Side-chain changes in a minibinder against a bacterial Rrf2 family regulator

The target was a bacterial Rrf2 family transcriptional regulator.

Target sequence: MAEPIDLSPYRTLLRREESYAIHALIYASENPGAAAARIAGDLKIPPAFLAKVLRRLAQVGYVENRQGRNGGVNLIVDPTSISLLDVIETMSGPLIVDTCQTKARCATQERKGYCRLNVAWVNASLAIREVLAGVRLSHLIDPPRATTRSGDGAGPRPLGRVTADA

Starting binder sequence: GEKTYDERMRDVFLWMERAVKFVFSLGSERLVEQVRRARVEYRSRALEGESGEEIFRILDEWMAEVERLIREHLAQ

All structures and binding effects described here were predicted by computation, and none was measured in an experiment.

The first step changed binder Tyr5 to Leu in helix 1, and in the predictions this appeared to compromise binding. The tyrosine had rested against target Gln109, Tyr114 and Cys115 and hydrogen-bonded to the Cys115 backbone. Leucine kept those neighbours and added Gly113, so the cost probably came from losing the ring or its hydroxyl. The starting design remained the current lead.

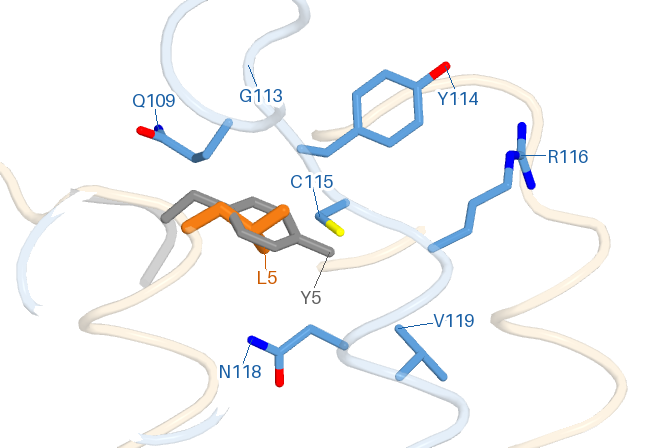
Binder Tyr5 to Leu, with the old side chain in gray, the new one in orange, and target residues including Gln109, Tyr114 and Cys115 in blue. Only one of the repeated predictions is pictured each time, with dashes for its possible hydrogen bonds; the text follows the consensus of the predictions, so the two can differ.

With binder Ala46 to Trp in helix 2, the modelled complex seemed more loosely bound. Alanine had sat against target Val119, where a bulky indole may not fit, but the variant could not be placed reliably enough to confirm this.

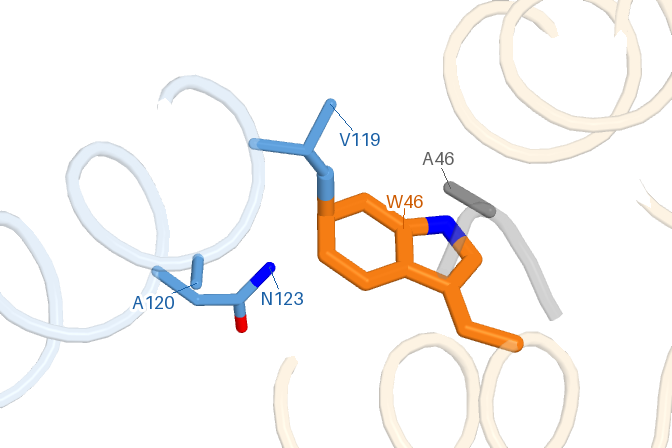
Binder Ala46 to Trp, near target Val119, Ala120 and Asn123.

Once Phe24 to Tyr was made in helix 1, the binder was expected to bind about equally well. Both rings lay against target Glu130, Ala133 and Gly134. The added hydroxyl formed a hydrogen bond to the Glu130 backbone without evident benefit, and the mutation was not kept.

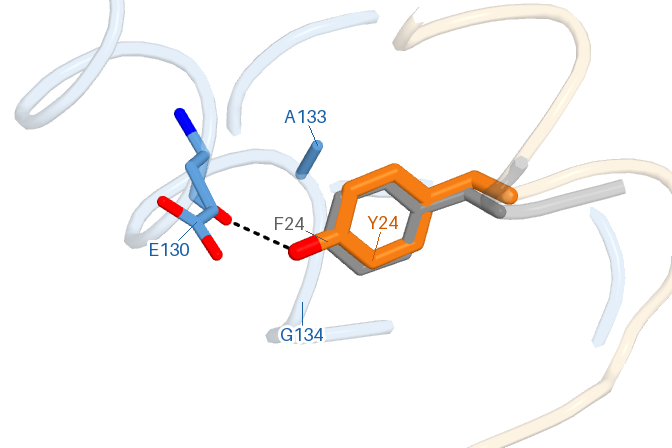
Binder Phe24 to Tyr, beside target Glu130, Ala133 and Gly134.

In the model, binder Phe13 to Asp in helix 1 appeared to weaken binding. Phenylalanine had covered target Ile96, Val122, Ser125, Leu126 and Arg129. The variant had no dependable pose, but a short, charged side chain is a plausible mismatch for this largely nonpolar patch.

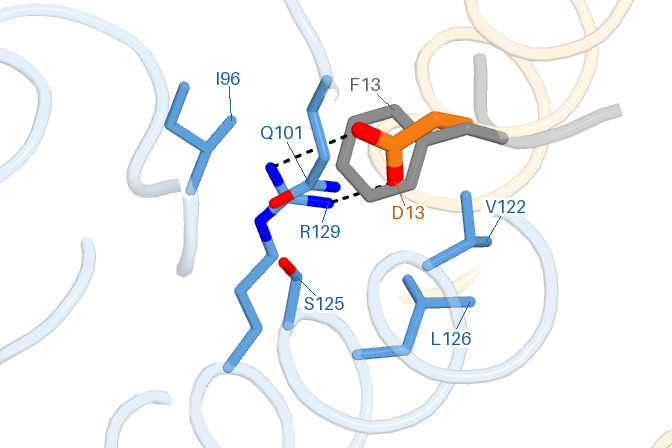
Binder Phe13 to Asp, with target Ile96, Val122, Leu126 and Arg129.

With binder Leu47 to Asp in helix 2, the predicted complex seemed far more loosely bound. Leucine had touched target Arg116 and Val119 while its backbone hydrogen-bonded to Arg116. The new arrangement was uncertain, though the result suggested that nonpolar contact mattered more here than offering the arginine an opposite charge.

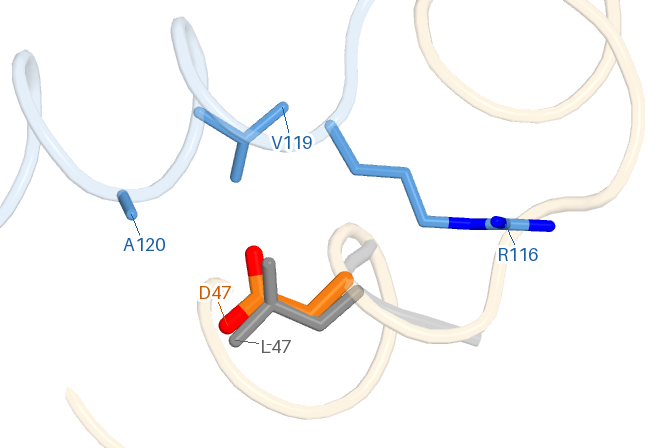
Binder Leu47 to Asp, overlaid on the earlier design's pose, with target Arg116, Val119 and Ala120.

After Arg39 to Gln in helix 2, the binder was predicted to bind worse. Arginine had formed a salt bridge with target Glu130 and lain along Asn123 and Ala127. The shorter, neutral glutamine only grazed Glu130. Contacts also shifted elsewhere, but the lost charge pair and reach were the likely cause.

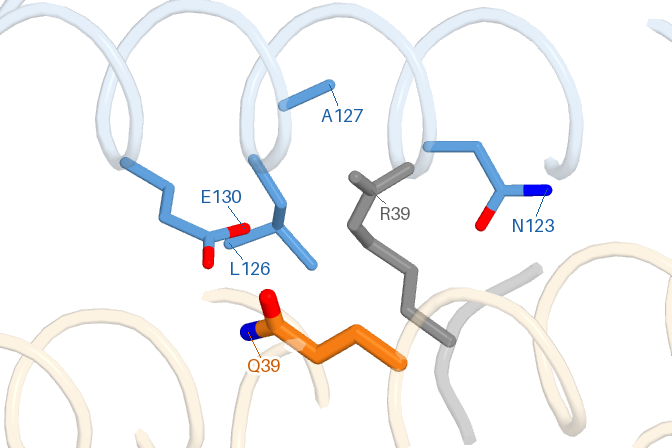
Binder Arg39 to Gln, near target Asn123, Ala127 and Glu130.

According to the calculations, binder Asp6 to Asn in helix 1 appeared to boost binding greatly. Aspartate had hydrogen-bonded to the backbone of target Cys106, whereas asparagine bonded to the backbone of Lys103 and touched Ala104. Nearby, binder Thr4 gained a hydrogen bond to the target Ala104 backbone and contact with Arg105, and binder Glu7 also met Ala104. An amide can donate a hydrogen bond where a carboxylate cannot, which may have settled this end of the binder against the target loop. This variant became the current lead.

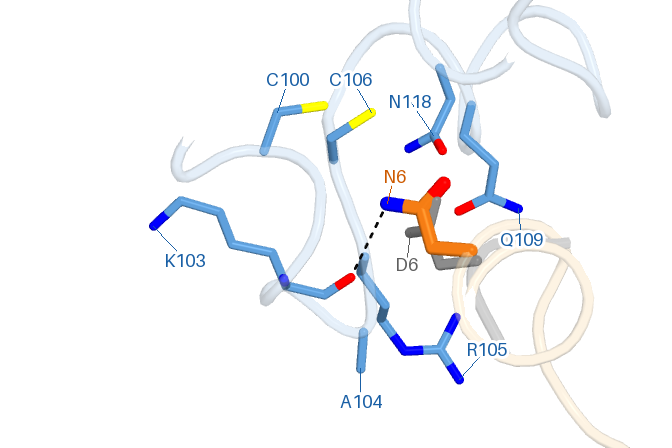
Binder Asp6 to Asn, beside target Lys103, Ala104, Arg105 and Cys106.

With binder Gly52 to Leu in helix 3, the computed complex seemed less tightly bound. Glycine and leucine alike only brushed target Gly113 and Tyr114, so the contacts did not explain the loss.

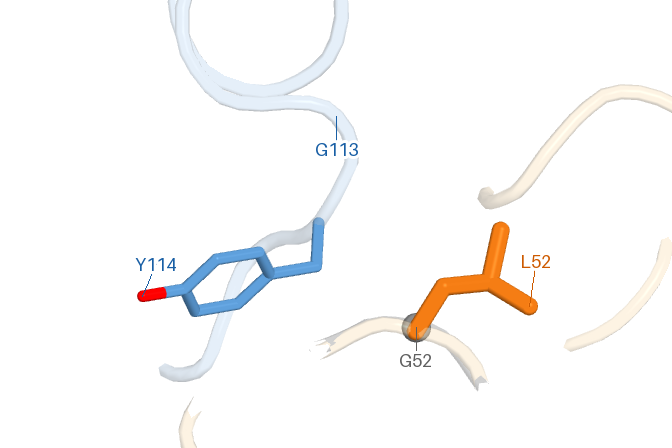
Binder Gly52 to Leu, near target Gly113 and Tyr114.

When Thr4 to Glu was made in the loop before helix 1, the binder was expected to bind worse. Glutamate still touched target Arg105 but formed no salt bridge with it. Threonine's hydrogen bond to the target Ala104 backbone disappeared, as did binder Glu7's contact with that residue, suggesting that the small hydroxyl group had helped hold this segment close.

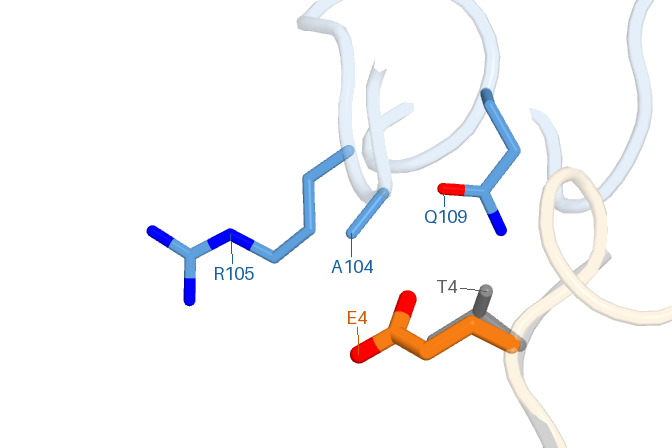
Binder Thr4 to Glu, with target Ala104, Arg105 and Gln109.

In the predictions, binder Val20 to Arg in helix 1 appeared to strengthen binding. Valine had made no lasting contact, while the longer arginine reached target Glu130, and binder Glu17 gained contact with target Leu126. These additions apparently outweighed bringing a positive charge near target Arg129. The variant, carrying both Asn6 and Arg20, became the current lead.

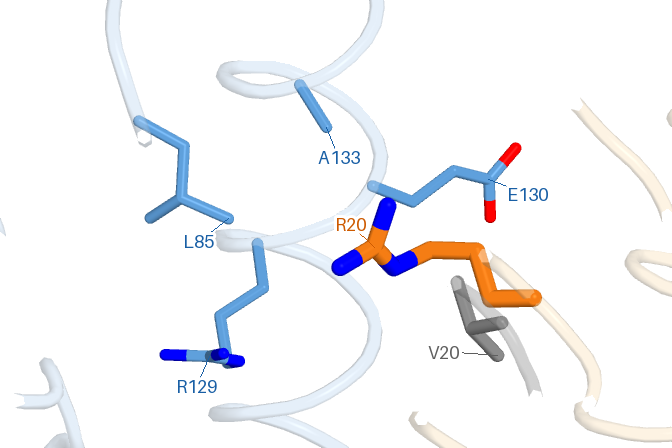
Binder Val20 to Arg, near target Arg129, Glu130 and Ala133.

With binder Trp62 to Asn in helix 3, the modelled complex seemed more loosely held. Tryptophan had touched target Leu126, and asparagine made no consistent contact. Despite small gains elsewhere, binder Arg36 lost its salt bridge to target Glu130, and binder Arg39 lost contact with target Leu126 and Ala127. The large ring may therefore have supported neighbouring helix 2 as well.

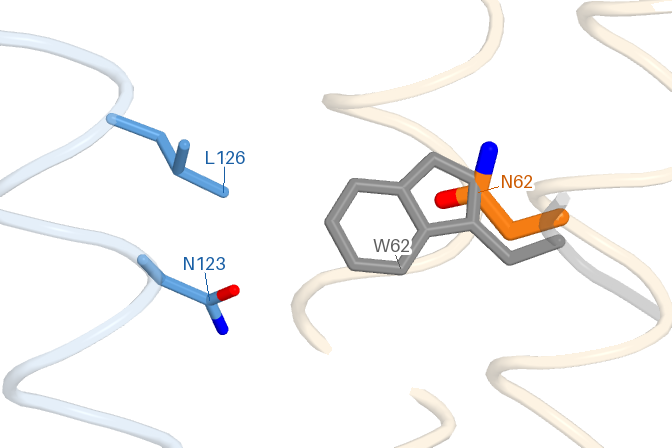
Binder Trp62 to Asn, with target Asn123 and Leu126.

Given Tyr5 to Phe, the binder was predicted to bind about as well as the current lead, which stayed unchanged. Phenylalanine lost the hydrogen bond to target Cys115 but still lay against Gln109, Tyr114 and Cys115, and a few contacts formed elsewhere. Since leucine had lost the same bond and fared worse, the aromatic ring seemed to matter more than the hydroxyl.

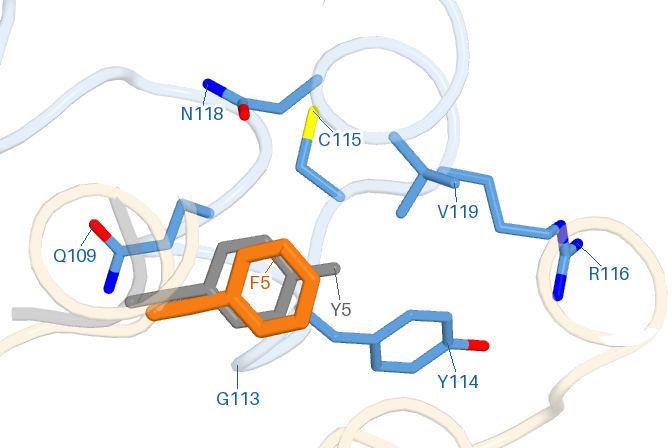
Binder Tyr5 to Phe, beside target Gln109, Tyr114 and Cys115.

By the model's account, binder Phe13 to Ser appeared to compromise binding severely. Of the target patch under the ring, serine reached only Val122, and binder Glu17 lost contact with target Leu126. Because serine is uncharged, this result and the earlier aspartate together pointed to the missing hydrophobic bulk as the shared problem.

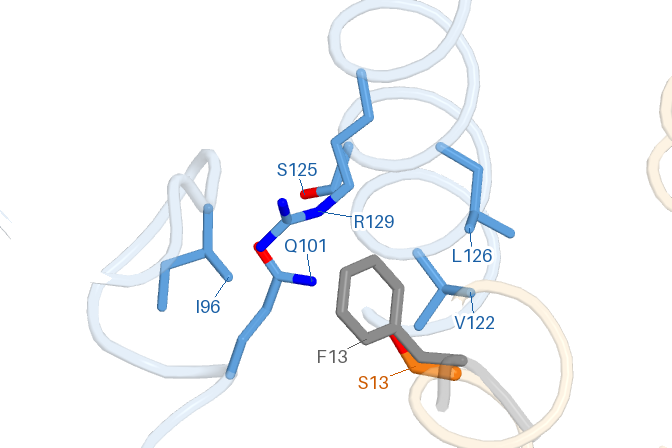
Binder Phe13 to Ser, with target Ile96, Val122, Leu126 and Arg129.

With binder Arg43 to Phe in helix 2, the predicted complex seemed about as tightly bound as before. Arginine had touched only target Asn123, while the ring also reached Val119, Val122 and Leu126. Among other shifts, binder Leu47 lost its contact with target Val119, so gains and losses may have cancelled. The current lead kept its arginine.

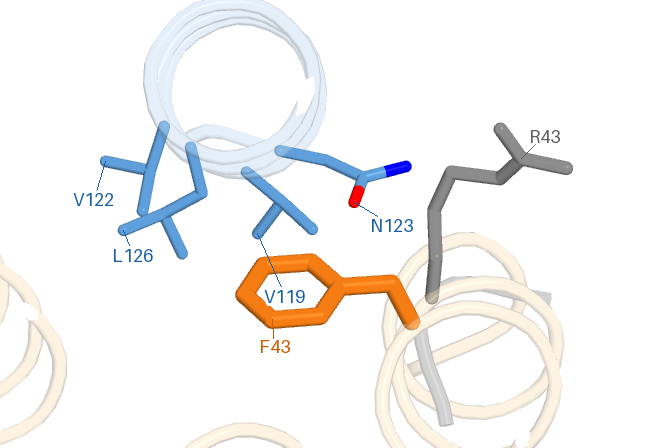
Binder Arg43 to Phe, near target Val119, Val122, Asn123 and Leu126.

Once Asn6 to Asp restored the starting residue, the binder was expected to bind far worse. The side chain's hydrogen bond moved from the backbone of target Lys103 back to that of Cys106, and binder Thr4 and Glu7 both let go of target Ala104. Binder Arg10 picked up a bond to the Lys103 backbone, evidently without compensating. The reversal supported the idea that the amide organized the contacts around it.

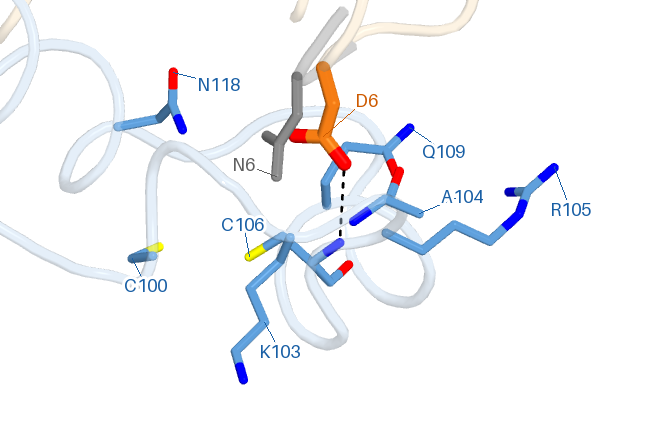
Binder Asn6 to Asp, beside target Lys103, Ala104 and Cys106.

In the calculations, binder Gly52 to Met appeared to be neutral, and it was not carried forward. Like glycine and leucine, methionine hardly met target Gly113 and Tyr114. The contacts gave no reason why it was tolerated when leucine was not.

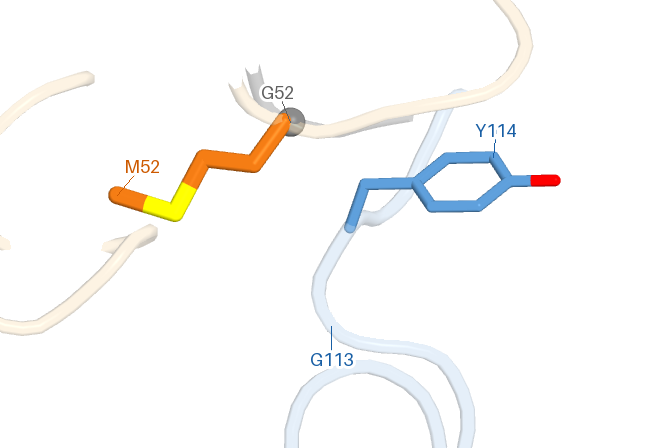
Binder Gly52 to Met, near target Gly113 and Tyr114.

The best design overall carried Asp6 to Asn and Val20 to Arg. It was predicted to bind far better than the start, and its interface was modelled with confidence.

Final binder sequence: GEKTYNERMRDVFLWMERARKFVFSLGSERLVEQVRRARVEYRSRALEGESGEEIFRILDEWMAEVERLIREHLAQ

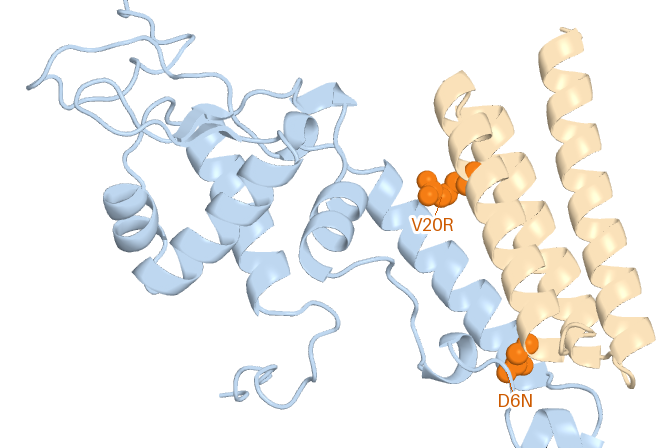
The whole final complex, with the target in pale blue, the binder in pale orange, and the side chains from Asp6 to Asn and Val20 to Arg as orange spheres.

Against this target, the predictions favored a binder with large nonpolar anchors: Phe13 on the patch around target Val122 and Leu126, Leu47 against target Arg116 and Val119, Trp62 beside target Leu126, and an aromatic ring at position 5 against target Gln109, Tyr114 and Cys115. At the target loop from Lys103 to Arg105, they favored neutral hydrogen-bonding side chains, namely binder Thr4 and Asn6. Near target Glu130, they preferred long, positive arginines at binder positions 20 and 39.

The predictions argued against acidic residues at binder positions 4, 6, 13 and 47, small polar replacements for Phe13 or Trp62, tryptophan at 46 and leucine at 52. An extra hydrogen bond at position 24 and broader contact at 43 left predicted binding about the same, so an added contact alone was no assurance of a better design.